The target is a CCZ1/INTU/HSP4 first Longin domain-containing protein from ants (Formicidae), possibly a single domain of it: MTSKFEISLEHFYIFNGTYAKKEGEAKKKILYYYPEKDLDVQIKNIGLSEAIIKFTESFNPGQPCDYCHTHKTRQIYYQPEPNFWMVMVCL

The starting binder is a nanobody of 115 residues: QVQLQESGGGLVQAGGSLRLSCAASGSIEDFIAWTWYRQAPGKQREWVATMFDNGKTFYASSVEGRFTLSRDNAKNTVYLQMNSLKPEDTAVYYCNLFTPSGFYWGQGTQVTVSS

Computed backbone of the complex, before any changes:
Amino acid sequence: MTSKFEISLEHFYIFNGTYAKKEGEAKKKILYYYPEKDLDVQIKNIGLSEAIIKFTESFNPGQPCDYCHTHKTRQIYYQPEPNFWMVMVCL
Amino acid sequence: QVQLQESGGGLVQAGGSLRLSCAASGSIEDFIAWTWYRQAPGKQREWVATMFDNGKTFYASSVEGRFTLSRDNAKNTVYLQMNSLKPEDTAVYYCNLFTPSGFYWGQGTQVTVSS
């Protein structure tokens, strides 16, 4: 029997920060982005996620960020390989 | 609702090949990704490979180079071609469909690799 785990997805994206080697190459970091949005929106959201990852790492060195709550959303962070990040933002 | 059916599992000698299928039927909304997971007895479920709706694929390092994802959109089916199989690939393989409203899971198909 097929089972379902329900969510209410706001956005989901995959990025690798090492793909942007120079200033102005932020588009290269983006491997996947859902739903489609203007590029500047994508770069802004991914940049926010990078800041969150870096901030949480400074408090817990060696322990990757995996979950973040805000007033409006729940954010799940997953690093399947070094430098690759998947972020799922749900209501 | 969506129904997922895995098939193609079985018993195979080390070094052999199998092709798993995951067929989706029912009312399918736009999907984000198809994923294969596997779980060996007494172990945690392990990610194997993912194909996104734009065709991009990603593989766990333990299977990269040996396993290949493909799909047939007309049949709403994803395939996992497993080559150069090893005893440590022995597990129940589960198909997962990621959609904006949730994740769907199949019942699994057993793969057993003998030495």

Numbering runs sequentially along each chain and follows no antibody scheme. Every structure and outcome here is a prediction, with no measured affinity behind it.

The site has two parts. Along the target's N-terminal segment, the binder's CDR3 and adjoining framework pair like an extra strand, making backbone hydrogen bonds with target Ser3, Phe5, Ile7 and Leu9. Beside this lies a largely hydrophobic sheet face, where all three CDRs meet target side chains including Phe12, Ile14, Tyr32, Tyr34 and Met88. Each variant is built from the current lead, the best design so far, and compared with it.

## Positions 32, 102 and 103

The model suggests that replacing Ile32 to Val, Gly102 to Leu and Phe103 to Tyr leaves affinity far lower than before. In the lead, CDR1's Ile32 rests on target Tyr32 and Tyr34. In CDR3, Gly102 skims the target's N-terminal strand, while Phe103 lies against target Phe5, Ile7 and Met88.

The variant has no reliable pose. Leucine may crowd the strand, or tyrosine may bring a hydroxyl into a nonpolar spot, but the three replacements cannot be separated.

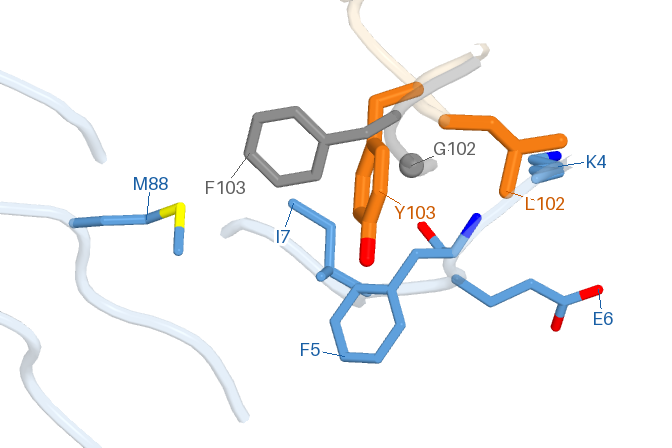
Phe103 to Tyr and Gly102 to Leu, overlaid on the lead's pose near target Lys4, Phe5, Ile7 and Met88, with old side chains gray, new ones orange and target residues blue. Dashes in these pictures mark polar contacts in a single prediction; the text counts only contacts that most of the models share.

## Positions 52, 54 and 102

Next come Phe52 to Tyr, Asn54 to His and Gly102 to Ser, and predicted affinity is roughly maintained. In CDR2, Tyr52 covers target Phe12, Ile14 and Tyr32 as phenylalanine does, while His54 only grazes the Tyr32 ring on which asparagine rests. Ser102 reaches target Lys4, but the binder's Ser101 and Lys56 lose hydrogen bonds. Gains and losses appear to cancel, and the lead stands.

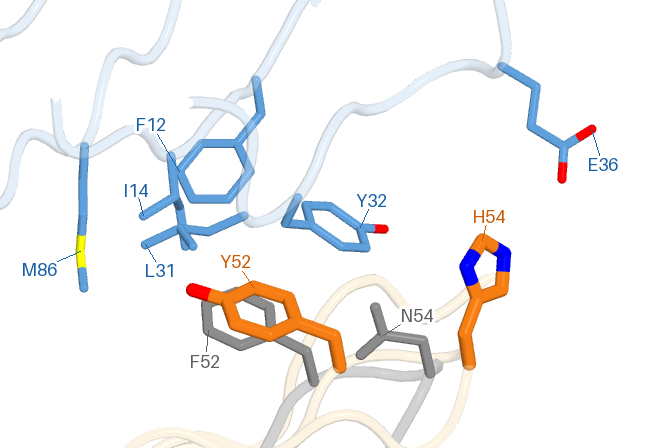
Phe52 to Tyr and Asn54 to His, with target Phe12, Ile14, Leu31 and Tyr32.

## Position 103

With Phe103 to Met alone, the binder is expected to bind much less tightly. The original residue both bonds to the backbone of target Phe5 and sets a rigid ring among nonpolar side chains. Methionine is also hydrophobic, but slimmer and more flexible, and may fill this space poorly with its present neighbors. No dependable pose emerges to confirm this.

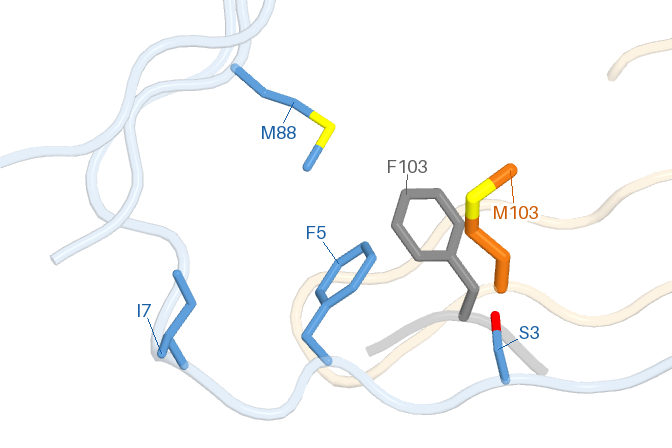
Phe103 to Met, with target Ser3, Phe5, Ile7 and Met88.

## Positions 32, 53 and 103

The variant combining Ile32 to Val, Asp53 to Asn and Phe103 to Met is predicted to be a weaker binder than the lead. Ile32 and CDR2's Asp53 both meet target Tyr32, the aspartate through a hydrogen bond. Valine shortens one side chain and asparagine removes the other's charge. The loss is milder than with Met103 alone, but the pose is again uncertain and offers no explanation.

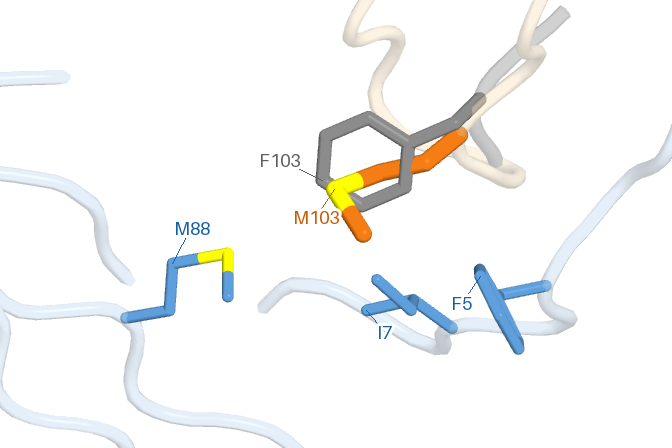
Phe103 to Met in the combined variant, beside target Phe5, Ile7 and Met88.

## Position 100

Replacing Pro100 to His sharply lowers predicted affinity. This CDR3 proline sits against target Tyr34 and forms a backbone hydrogen bond with target Leu9. The variant cannot be placed with confidence. Because proline restricts its own backbone, a reasonable inference is that it holds the loop in shape for pairing.

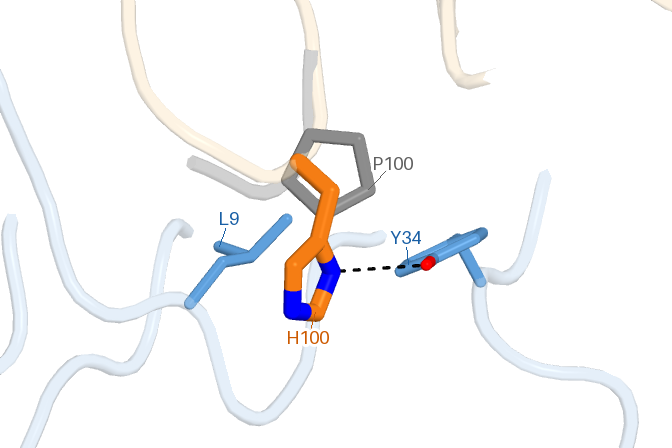
Pro100 to His, with target Leu9 and Tyr34.

## Position 33

The model suggests that Ala33 to Val leaves affinity far below the lead's. This CDR1 alanine has no persistent contact with the target, and the variant yields no trustworthy pose, so contacts do not explain the loss. A branched side chain may disturb the binder's own packing next to Ile32.

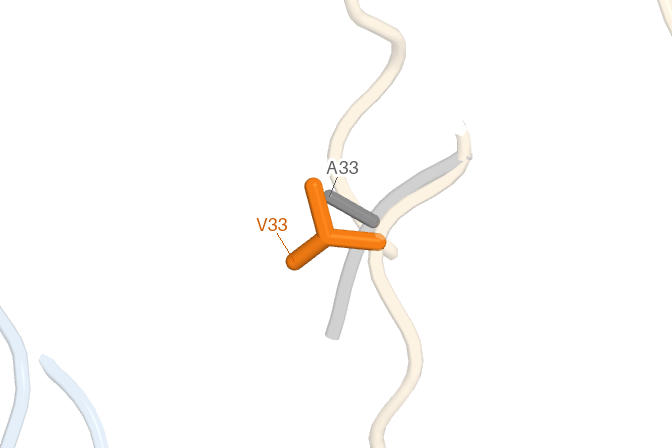
Ala33 to Val, overlaid on the lead's pose, with no target residue near enough to draw.

## A larger ring at position 52

The next replacement is Phe52 to Trp, and predicted affinity worsens. Phenylalanine fits against target Phe12, Ile14 and Tyr32. Tryptophan keeps the aromatic character, but its double ring may be too broad to sit as well. The variant's pose is too uncertain to tell.

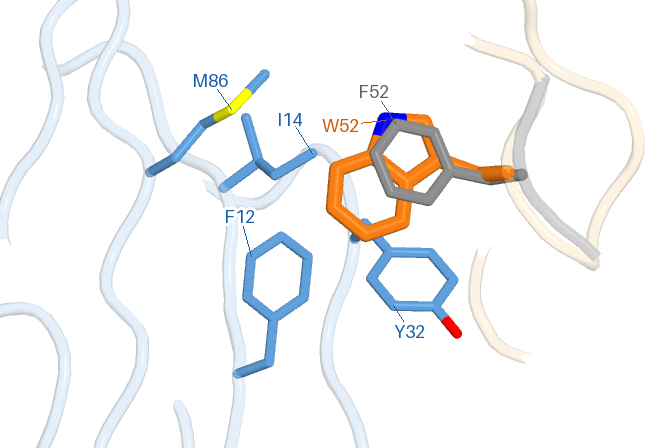
Phe52 to Trp, overlaid on the lead's pose near target Phe12, Ile14, Tyr32 and Met86.

## An amide at position 52

With Phe52 to Asn, the binder is expected to bind far less tightly, and no convincing pose is found. A short polar amide would leave target Phe12, Ile14 and Tyr32 poorly covered. Taken together, the variants at this position suggest that the patch suits a single aromatic ring.

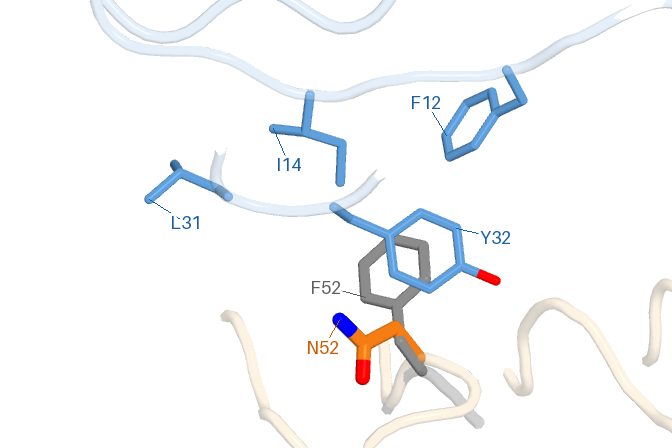
Phe52 to Asn, overlaid on the lead's pose near target Phe12, Ile14, Leu31 and Tyr32.

## Serine at position 102

The Gly102 to Ser variant is predicted to be neither appreciably stronger nor weaker than the lead. Serine rests against target Lys4, which glycine only brushes. However, the binder's Ser101 and Tyr104 both lose their hydrogen bonds to that lysine. A small side chain seems to fit, with no net benefit here, so the starting design remains the lead.

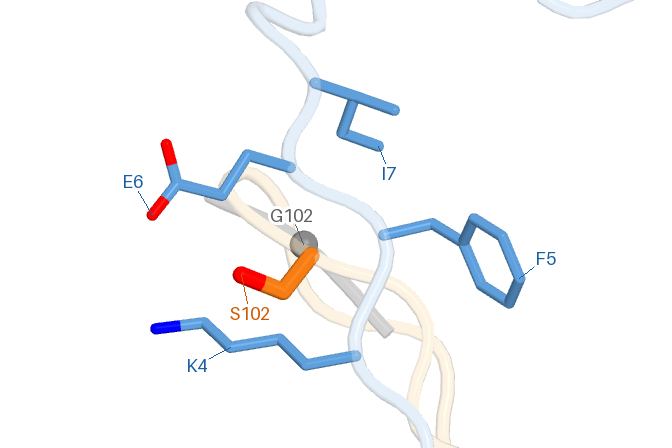
Gly102 to Ser, with target Lys4, Phe5, Glu6 and Ile7.

## Positions 31, 98 and 103

Together, Phe31 to Trp, Phe98 to Leu and Phe103 to Met raise predicted affinity. Position 31 in CDR1 makes no lasting target contact in either form. In CDR3, Leu98 keeps target Phe12 but gives up Leu9 and Met88. Met103 retains the backbone bond to target Phe5 and the contact with Met88, while its side chain leaves Phe5 and Ile7.

The binder's framework now does more: Trp105 meets target Phe5, and Trp47 meets target Tyr78 and Met86, although the hydrogen bonds to target Lys4 disappear. Two slimmer side chains may let the surfaces settle differently. Since Met103 alone is strongly unfavorable, the gain belongs to the combination, and all three replacements enter the new lead.

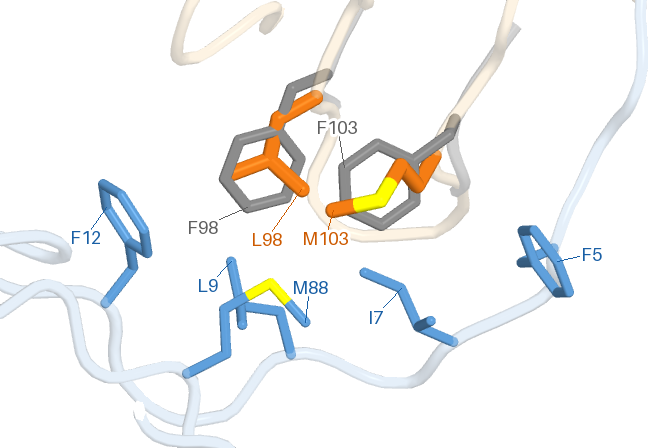
Phe103 to Met and Phe98 to Leu, with target Phe5, Ile7, Leu9, Phe12 and Met88.

## Position 33 revisited

On this new background, the model suggests that Ala33 to Val leaves affinity much lower than before. Valine just grazes target Phe12, and the binder's Asn54 loses contact with target Tyr32. These shifts are small for so large a loss, but the same result on two backgrounds suggests little room for a branched residue.

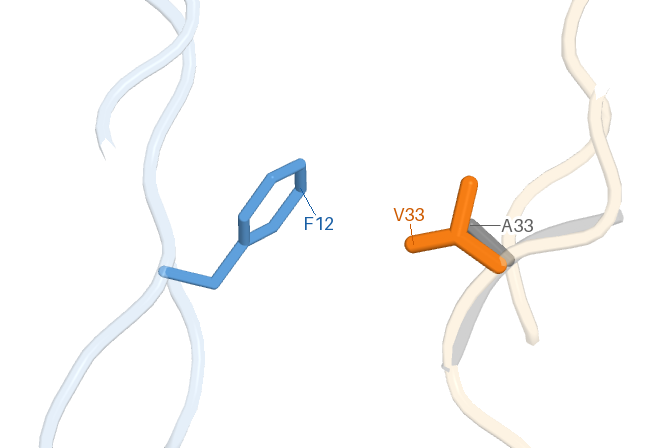
Ala33 to Val, with target Phe12.

## Serine at position 33

Ala33 to Ser follows, and predicted affinity is about maintained. Like alanine, serine makes no regular contact with the target. Its tolerance suggests that size or branching matters more here than polarity. The lead keeps alanine.

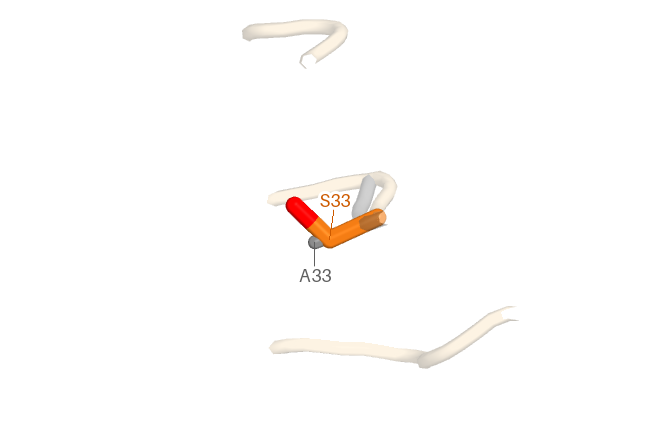
Ala33 to Ser, with no target residue close enough to appear.

## Alanine at position 102

With Gly102 to Ala, the binder is expected to bind more tightly. Glycine only skirts target Lys4, Phe5 and Ile7, whereas the new methyl group settles against Lys4. Alanine also restricts the backbone, which may steady the strand pairing. Serine makes the same contact without a gain, though on the earlier lead, so either its hydroxyl or the background could account for the difference. Ala102 is carried forward.

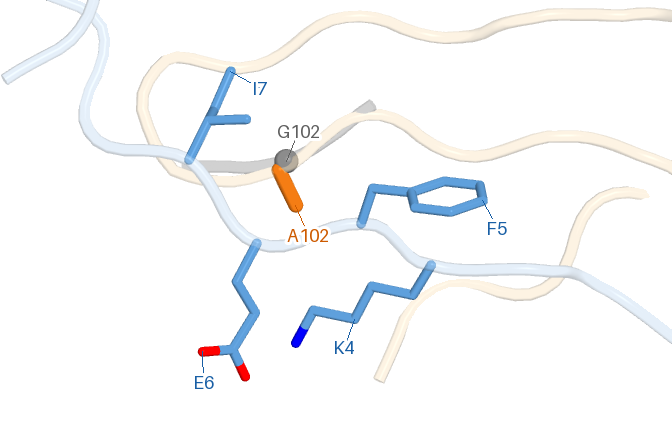
Gly102 to Ala, with target Lys4, Phe5, Glu6 and Ile7.

## Tyrosine at position 101

The Ser101 to Tyr variant is predicted to be weaker than the current lead. Both residues make the backbone hydrogen bond from CDR3 to target Ile7, and the large ring finds no additional partner. The contacts leave the loss unexplained, though serine may better suit the loop's local shape.

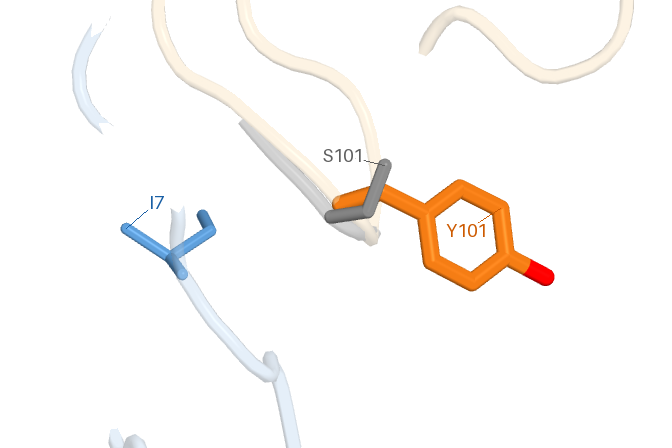
Ser101 to Tyr, with target Ile7.

## Leucine at position 101

Ser101 to Leu lowers predicted affinity. The backbone bond to target Ile7 again survives, and the binder's Trp47 even gains a backbone hydrogen bond to target Tyr78. Leucine itself adds no packing. As with tyrosine, the likely lesson is that a bulky side chain has nothing useful to do here, and serine stays.

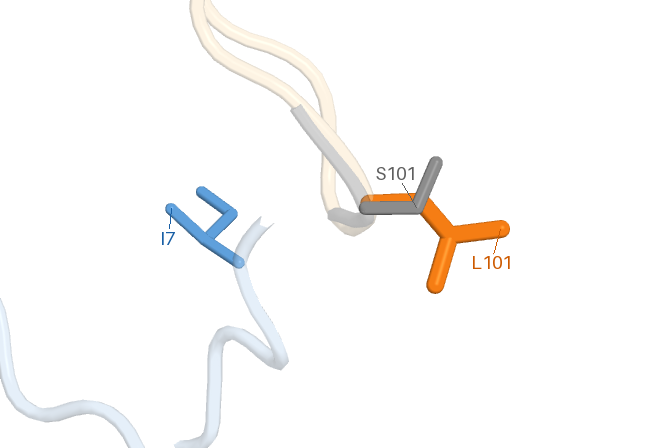
Ser101 to Leu, with target Ile7.

## Position 58

The model suggests that Phe58 to Met leaves affinity higher than before. At this CDR2 position, phenylalanine rests only on target Leu31, while methionine also reaches Ile14 and Phe84. A flexible nonpolar chain can probably follow this surface better than a flat ring.

Elsewhere, the binder's Ile32 gains target Phe12, and its Trp47 and Lys56 form hydrogen bonds with target Tyr78 and Leu31, respectively, while Asn54 leaves target Tyr32. This variant becomes the lead.

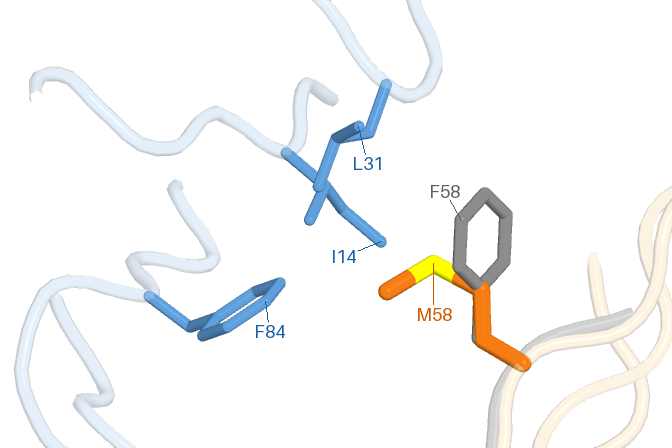
Phe58 to Met, with target Ile14, Leu31 and Phe84.

## Position 56

Next is Lys56 to Arg in CDR2, with predicted affinity essentially maintained. Both long, positively charged side chains donate a hydrogen bond to the backbone of target Leu31. Arginine also lies against that leucine, but the binder's Phe52 loses target Phe12. The exchange appears even, and lysine is retained.

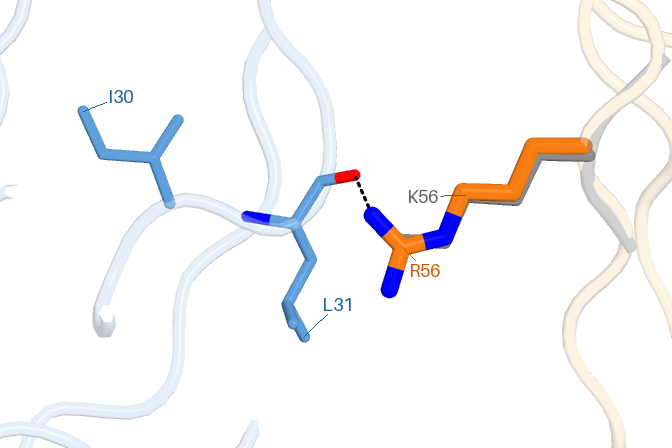
Lys56 to Arg, with target Ile30 and Leu31.

## Positions 32, 52 and 99

With Ile32 to His, Phe52 to Trp and Thr99 to Phe, the binder is expected to bind far less tightly. His32 keeps target Tyr34 but loses Phe12 and Tyr32. Trp52 retains phenylalanine's partners, and Phe99 in CDR3 remains as marginal to target Ile7 and Leu9 as threonine. The binder's Tyr37, Leu98 and Met103 also lose packing, suggesting a wider disturbance. Trp52 is already unfavorable alone on the starting design, but no single replacement can be assigned this loss.

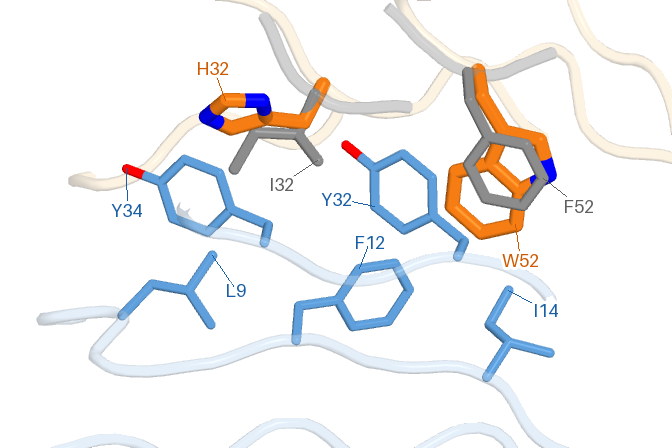
Phe52 to Trp and Ile32 to His, with target Leu9, Phe12, Ile14, Tyr32 and Tyr34.

## The resulting design

The best design carries Phe31 to Trp, Phe58 to Met, Phe98 to Leu, Gly102 to Ala and Phe103 to Met. It is predicted to bind far better than the start, with a confidently modelled interface.

Its sequence is: QVQLQESGGGLVQAGGSLRLSCAASGSIEDWIAWTWYRQAPGKQREWVATMFDNGKTMYASSVEGRFTLSRDNAKNTVYLQMNSLKPEDTAVYYCNLLTPSAMYWGQGTQVTVSS

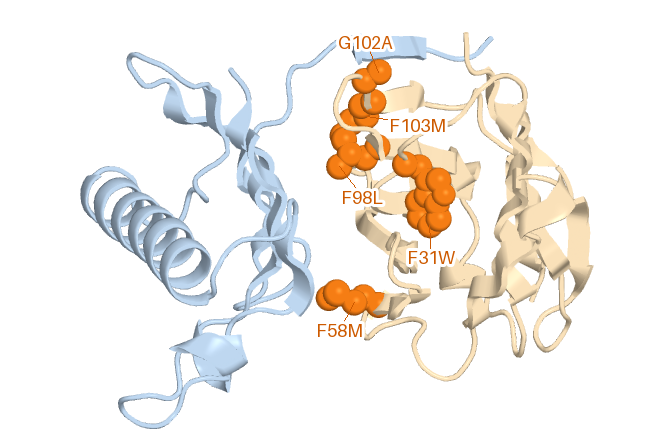
The final complex, with the target pale blue, the binder pale orange and the side chains that differ from the start shown as orange spheres.

The predictions favor a binder that pairs with the target's N-terminal segment through the backbone of positions 100, 101, 103 and 105. They favor proline at 100, serine at 101 and alanine at 102, with Met103 supported only in the company of Leu98 and Trp31.

On the sheet face, they favor closely fitted nonpolar side chains: Ile32 against the target's aromatic cluster, a single ring at 52, and flexible Met58 among target Ile14, Leu31 and Phe84. The binder's Asp53 and a lysine or arginine at 56 supply hydrogen bonds, while framework Tyr37 and Trp47 cover target Tyr78.

They disfavor branching at 33, histidine at 100, bulk at 101, and either tryptophan or a small polar residue at 52. Throughout, fit appears to count for more than size, and the value of a replacement can depend on those made with it.